Biochemist: The target is the cellulose synthase operon protein YhjQ, from Gammaproteobacteria.

Target sequence: MKVIAVVSAKGGVGKSTLAANLSAALHQQGRMLLTIDLDPQNALQHHFAEVAGEARPRMLEGVSAADTDWKAICQPSTAGVFFLPYGAVEEKRRRLFEQELERDQDWLARHLSDLHLVDDAIVVIDTPPGPSPYLQQALAVANLALVVTLCDAASYTAMPMIDGLIRTYAAERPDFLGSAYVINQVDSSRQLSKDITQIMHNILGPQILGIVHRDQAISEALAYNRDVLRYDPHGQGCHDILECARAIAARLAADTRHEQRS

Starting minibinder sequence: GRVEDILIYTFRILVFLLEQVKQSGPPSSASFKELRAAVLEPMRETLEMLAAAIQASAEAADSEDEIAEVGENRRILAEQRAEYRRLQ

Backbone model:
């Protein structure tokens, strides 16, 4: 199993949308995909709400509930991706859950191990923006930290904070491959966006897996509870997401060859 | 400890980001001027947060090692404040 933590320094960067669409793209390559929502906003489920026959209940039991059997609450999707929602919980339970996560640094690792996933499975973990016990849990198990960012000044200046968190919680682990960046919602018609994108390329180089251009089809697909790959298969957004997924797969394949040589 | 280490590292990366802005575009470019100013603000905020974190550690310090760490972090803060003033 390989684990991708999808992370961001700030909100409003389209992180959950990318997590859902990249999961669909990786599944199309023949991988078993499990996506886990560790964001209290409980929004990931909406990207997978299209279900043959009936819509799913909005009050899905999720990973935030006490004494949860993950195999029993795991949801299939029409994209072929399995998902574990955060779940609807009251504020008191959410606070207790966060305290549990702070006291039990092995919580996520233990639950993932208990699933007994196949060796070539990919787990994509969506996290809330910025520092949190959810981010700490995800980075403690991640093989790859996928940073979602925009090409604006606020995103550029927030890079050090997310980089520092990755260094603290993931970088010393022998099975951590490193961090990689996706620059989302790029509008190449604006000079400031072009300039920031160029600076990011100069700094990050091969750590940039790709760029996802601003594309209305991505938000339209969400309105129909679908991934953009099925909604608009010939559009720019679909192409960009497929390119990023290929780059992710290449990073994971390179590590597999290294482990076999060791 | 850990909070101070993150803030010290954050400031160092912000210095690097500022140098990348200065090297990547003409000084007269409106977009690079805007980005440079946008980097300086979180640099100042990071130093303020570092000073507060060091003070909290100083009030809690009990062992010789903890006291020595506070002293080292105060020295680093002074160096980073001087660098910030130079970069303005």
């Amino acid at each position: 199993m390989k684990v991708i933590a999808v992370v961001s320094a700030k909100g409003g960067v389209g992180k959950s949308t990318l997590a859902a669409n990249l999961s669909a793209a990786l599944h199309q390559q023949g991988r078993m995909l499990l996506t886990i929502d560790l964001d209290p906003q409980n929004a990931l489920q909406h990207h997978f709400a299209e279900v043959a026959g009936e819509a799913r209940p909005r009050m899905l039991e999720g990973v935030s509930a006490a004494d949860t059997d993950w195999k029993a609450i795991c949801q299939p999707s029409t994209a072929g991706v399995f998902f574990l929602p955060y779940g609807a919980v009251e504020e008191k339970r959410r606070r207790l859950f966060e305290q549990e996560l702070e006291r039990d640094q092995d919580w996520l690792a233990r639950h993932l191990s208990d699933l007994h996933l196949v060796d070539d499975a990919i787990v994509v973990i969506d996290t809330p923006p910025g520092p949190s016990p959810y981010l700490q849990q995800a980075l403690a198990v991640a093989n790859l930290a996928l940073v979602v960012t925009l090409c604006d000044a606020a995103s550029y200046t927030a890079m050090p904070m997310i980089d520092g968190l990755i260094r603290t919680y993931a970088a010393e682990r022998p099975d951590f491959l490193g961090s990689a960046y996706v620059i989302n919602q790029v509008d190449s018609s604006r000079q400031l966006s072009k300039d920031i994108t160029q600076i990011m390329h100069n700094i990050l180089g091969p750590q940039i897996l790709g760029i996802v251009h601003r594309d209305q089809a991505i938000s339209e697909a969400l309105a129909y509870n679908r991934d953009v790959l099925r909604y608009d298969p010939h559009g720019q957004g679909c192409h960009d997401i497929l390119e990023c997924a290929r780059a992710i797969a290449a990073r994971l394949a390179a590590d597999t060859r290294h482990e076999q040589r060791s | 400890g850990r909070v101070e280490d993150i803030l010290i590292y954050t400031f160092r990366i912000l210095v690097f980001l500022l140098e990348q802005v200065k090297q990547s575009g003409p000084p007269s470019s409106a977009s690079f001027k805007e980005l440079r100013a946008a980097v300086l603000e979180p640099m100042r905020e990071t130093l303020e947060m570092l000073a507060a974190a060091i003070q909290a550690s100083a009030e809690a310090a009990d062992s010789e090692d903890e006291i020595a760490e506070v002293g080292e972090n105060r020295r680093i803060l002074a160096e980073q404040r001087a660098e910030y003033r130079r970069l303005q």

All the structures and binding effects here are computed predictions, not measurements.

What's the likely effect of S29T in the binder?

Structural biologist: Likely no real change in binding. Ser29 sits in a loop and only grazes the target's Asp195, and threonine finds no lasting contact, so little seems to be at stake. Serine stays.

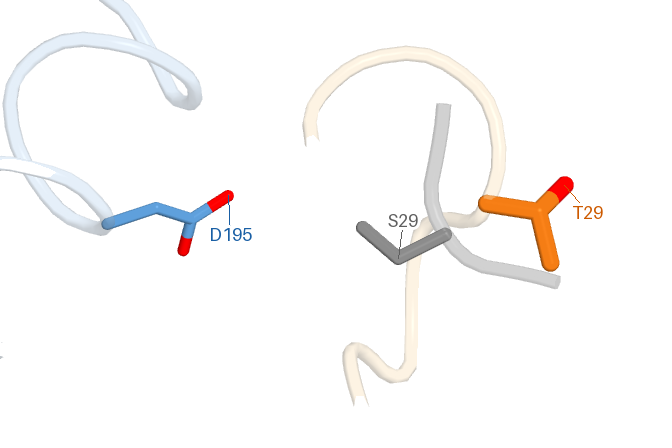
S29T near the target's Asp195, with the old side chain gray, the new one orange and the target blue. Here and below, any dashes link polar atoms that lie close in one sampled model; the text goes by what most predictions agree on, which may be fewer bonds.

Biochemist: In which direction does L17V shift predicted affinity?

Structural biologist: Downward; affinity likely drops. Leu17, in the binder's first helix, rests against the target's Tyr156 and Pro160 and makes a backbone hydrogen bond to Tyr156. The valine candidate cannot be placed reliably, so I can only infer that its shorter side chain fills the site poorly. Leucine stays.

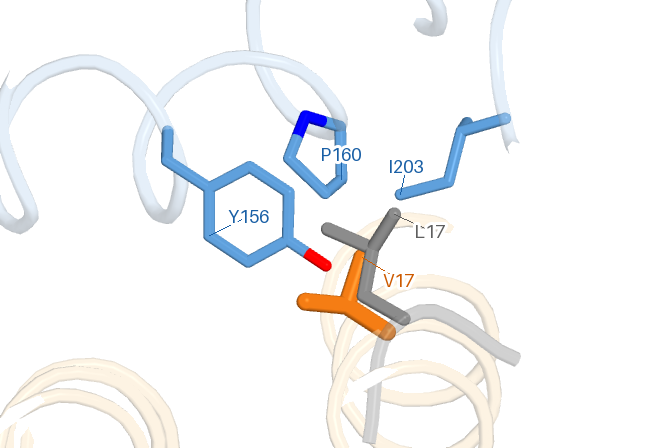
L17V with the target's Tyr156, Pro160 and Ile203.

Biochemist: Is the P42T candidate expected to be a stronger or weaker binder than the best design so far?

Structural biologist: Much stronger, by prediction. Pro42, in the binder's second helix, lies against the target's Thr157. Threonine keeps that contact and adds a hydrogen bond to the same residue. The polar pairing probably helps, and removing a proline may also steady the helix. P42T is carried forward.

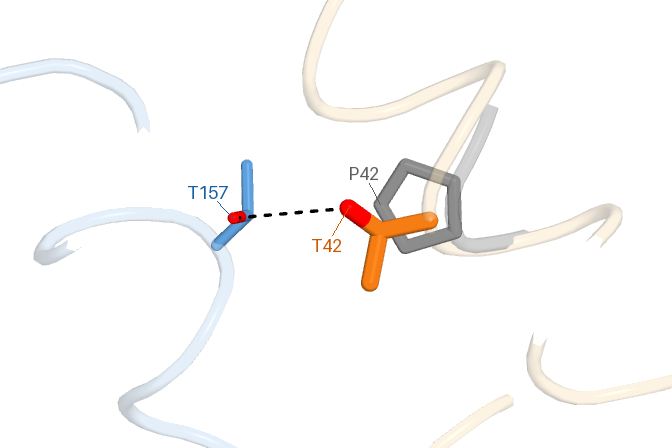
P42T with the target's Thr157.

Biochemist: Is a candidate adding R2P predicted to be the better binder?

Structural biologist: No, predicted comparable. Arg2, at the start of the first helix, leans on the target's Thr168 and Tyr169. Proline only brushes Tyr169, while the binder's Ile6 picks up the target's Gly164, perhaps offsetting the loss. The substitution is not kept.

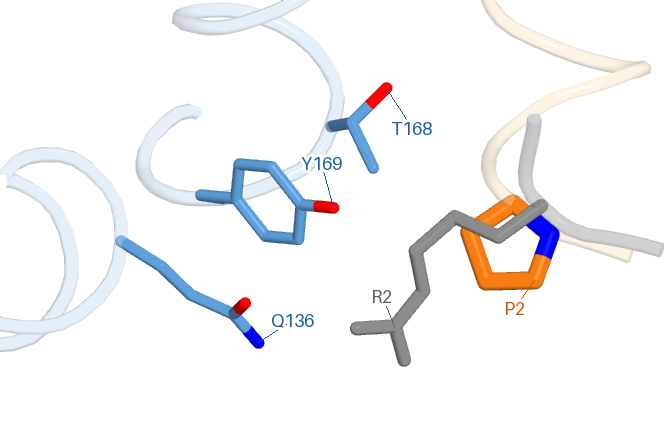
R2P with the target's Gln136, Thr168 and Tyr169.

Biochemist: Does V21F weaken or strengthen modelled binding?

Structural biologist: It greatly weakens predicted binding. Val21, in the first helix, meets the target's Tyr156. Phenylalanine reaches Ile199 as well, and the binder's Pro27 gains the target's Asp195, but the binder's Ser24 loses Ile199 and its Phe32 loses Asp195. The ring seems to unsettle its neighbours, and valine stays.

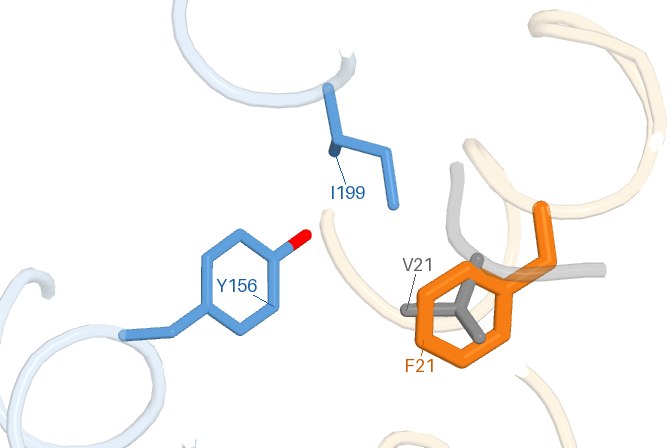
V21F with the target's Tyr156 and Ile199.

Biochemist: What's the likely effect of I13M?

Structural biologist: Likely a gain in binding. Both side chains reach from the first helix to the target's Pro160, so the contacts alone don't explain it. Flexible methionine may fit the proline ring more closely. I13M joins P42T in the best design so far.

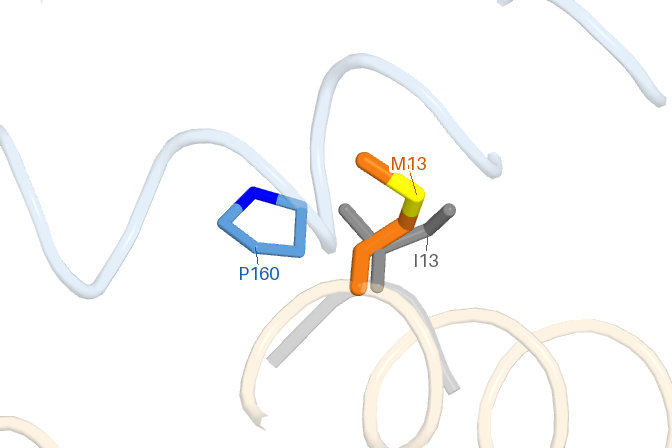
I13M with the target's Pro160.

Biochemist: Which way is V21W expected to move affinity?

Structural biologist: Downward; affinity likely falls. Tryptophan trades valine's contact with the target's Tyr156 for Ile199. The binder's Ile6 gains the target's Leu165 and Tyr169, and the binder's Thr10 gains Met161, but its Ser24 and Phe32 lose the same partners as with phenylalanine. Both results suggest that position 21 accommodates aromatic rings poorly. Valine is retained.

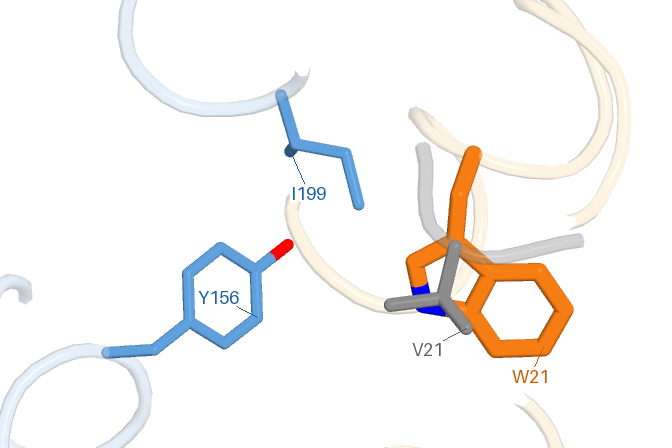
V21W with the target's Tyr156 and Ile199.

Biochemist: Is a candidate with L14Q, S24F and S31Y predicted to be stronger or weaker than the best design so far?

Structural biologist: Far weaker, as modelled. In the first helix, Leu14 covers the target's Thr157 and Pro160, and Ser24 touches its Ile199. In the second, Ser31 meets the target's Leu192 and hydrogen-bonds to its Asp195. The candidate has no dependable bound arrangement. Making a greasy contact polar could hurt, as could replacing two serines with rings, but the effects can't be separated. None is kept.

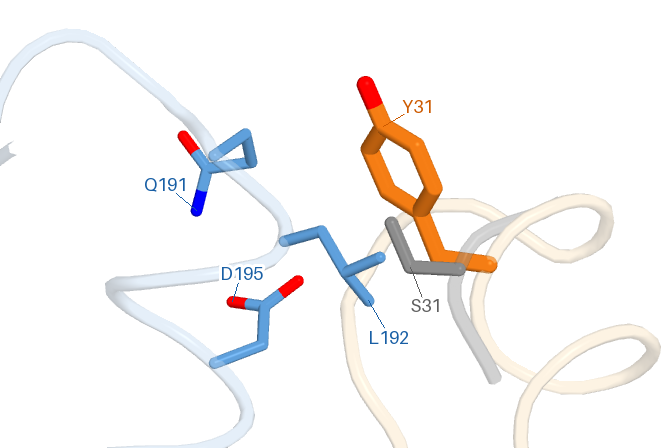
S31Y with the target's Gln191, Leu192 and Asp195.

Biochemist: Is the Y9T candidate predicted to bind better?

Structural biologist: No, predicted far worse. Tyr9, in the first helix, lies across the target's Asp163, Gly164 and Arg167 and hydrogen-bonds to Asp163. Threonine holds none of these contacts. It has a hydroxyl too, but apparently lacks the reach and the broad ring needed to cover the surface around a glycine. Tyrosine stays.

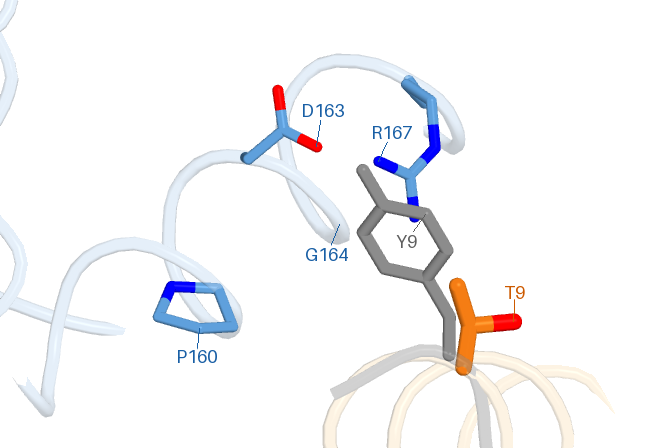
Y9T with the target's Pro160, Asp163, Gly164 and Arg167.

Biochemist: Does S31N weaken or strengthen computed binding?

Structural biologist: Neither; predicted binding is steady. Asparagine still touches the target's Leu192 but gives up serine's contact and hydrogen bond with Asp195, while the binder's Ile6 gains the target's Gly164. That hydrogen bond therefore looks dispensable, although serine remains in place.

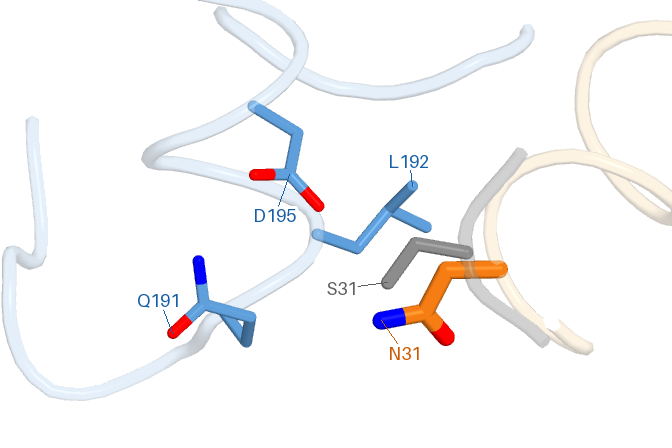
S31N with the target's Gln191, Leu192 and Asp195.

Biochemist: What's the likely effect of R2P now that the binder carries Met13?

Structural biologist: Again, likely no real change. Arginine's contacts with the target's Thr168 and Tyr169 fade to a light touch, and the binder's Ile6 once more meets the target's Gly164. Arginine stays, though it seems to matter little in either background.

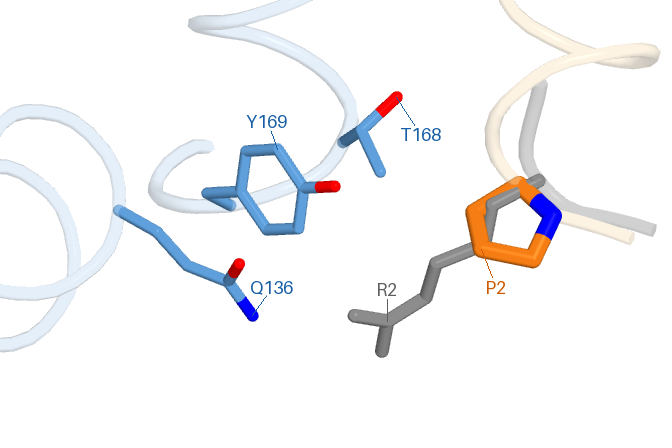
R2P with the target's Gln136, Thr168 and Tyr169.

Biochemist: In which direction do I6H, S31W and L35Y together shift predicted affinity?

Structural biologist: Downward; affinity likely drops sharply. Ile6, in the binder's first helix, touches the target's Thr168. In the second helix, Ser31 meets the target's Leu192 and Asp195, and Leu35 nestles among its Ala153, Tyr156 and Ile196. With all three replaced by rings, the candidate settles into no trustworthy position. Crowding is plausible, but no single substitution can be blamed. All three are dropped.

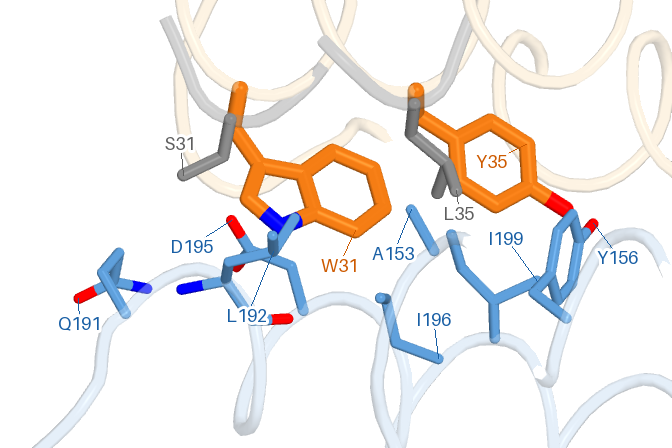
L35Y and S31W, laid onto the earlier design's pose, with the target's Ala153, Tyr156, Leu192, Asp195 and Ile196.

Biochemist: Is the S24Q candidate expected to be a stronger or weaker binder?

Structural biologist: Neither; it is predicted to be about on par with the best design so far. Glutamine keeps serine's contact with the target's Ile199 and extends to hydrogen-bond with Asn202, while the binder's Thr10 gains the target's Met161. The new bond may only repay the cost of shedding water and ordering a flexible side chain. Serine stays.

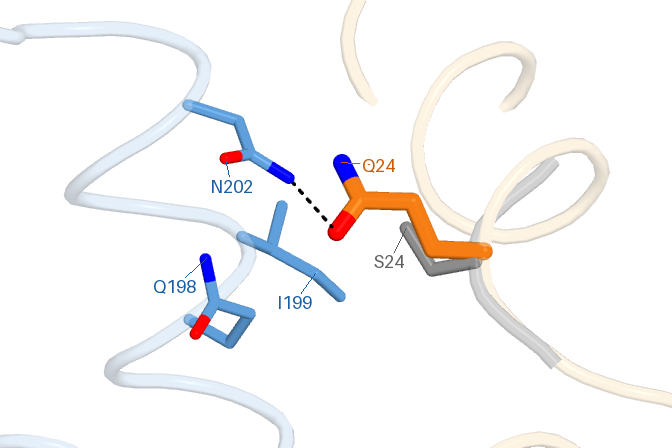
S24Q with the target's Gln198, Ile199 and Asn202.

Biochemist: Is a candidate with R2K, I6R and Y9W predicted to bind better?

Structural biologist: No, predicted far worse. Along the binder's first helix, Lys2 only skims the target's Thr168 and Tyr169, and Arg6 exchanges isoleucine's contact with Thr168 for Gly164 and Leu165. The binder's Trp9 keeps only the target's Arg167, losing Gly164 and the hydrogen bond to Asp163. That loss echoes Y9T, but the other substitutions may contribute. None is kept.

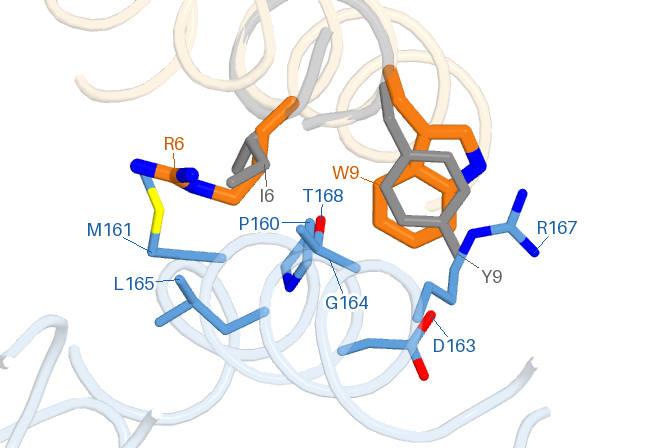
Y9W and I6R with the target's Asp163, Gly164, Leu165, Arg167 and Thr168.

Biochemist: Do R2K, L17H and G25L together weaken or strengthen modelled binding?

Structural biologist: They strengthen it, by prediction. Lys2 keeps the target's Thr168 but loses Tyr169. His17 preserves leucine's contacts and backbone hydrogen bond, and adds the target's Met159 and Ile203. In the loop, where glycine has no lasting partner, Leu25 reaches the target's Asp195 and Ile199. The binder's Ile6 gains the target's Gly164 and Tyr169, and its Thr10 gains Met161, while its Ser31 loses Leu192 and its Phe32 loses Asp195. Broader coverage probably helps, though the credit can't be divided. All three are kept.

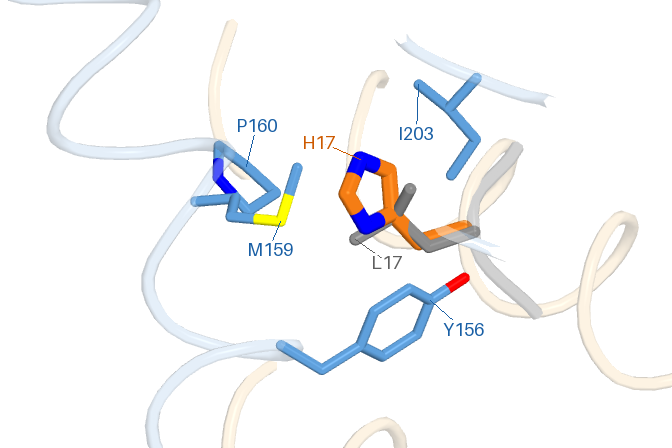
L17H with the target's Tyr156, Met159, Pro160 and Ile203.

Biochemist: Which design is best overall?

Structural biologist: The one carrying R2K, I13M, L17H, G25L and P42T. It is predicted to bind far better than the start, and its interface is modelled with confidence.

Final sequence: GKVEDILIYTFRMLVFHLEQVKQSLPPSSASFKELRAAVLETMRETLEMLAAAIQASAEAADSEDEIAEVGENRRILAEQRAEYRRLQ

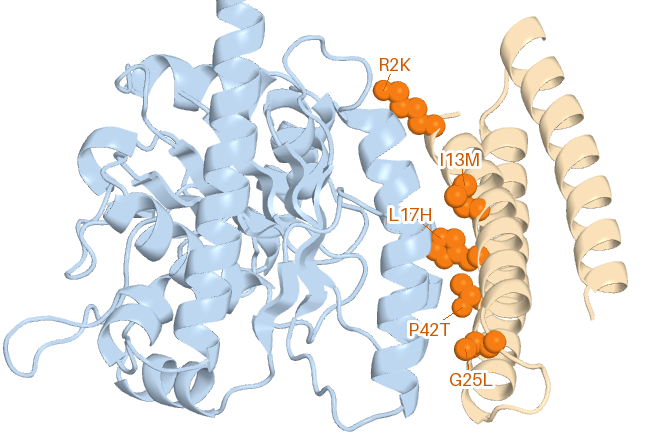
The final complex, with the target pale blue, the binder pale orange and side chains that differ from the start as orange spheres.

Biochemist: What does this target want from a binder?

Structural biologist: The predictions favor two helices covering the target's surface around Tyr156, Thr157 and Pro160. The clearest preferences in the binder are tyrosine at 9 to reach the target's Asp163, methionine at 13 against Pro160, compact valine at 21 against Tyr156, and threonine at 42 to hydrogen-bond with Thr157. Histidine at 17 and leucine at 25 are favored within their combination. Leucines at 14 and 35 look worth keeping, though neither is changed alone. Positions 2, 24, 29 and 31 tolerate some variation.

The predictions disfavor shortening the side chains at 9 or 17, placing aromatic rings at 21, and introducing several bulky rings into the interface at once.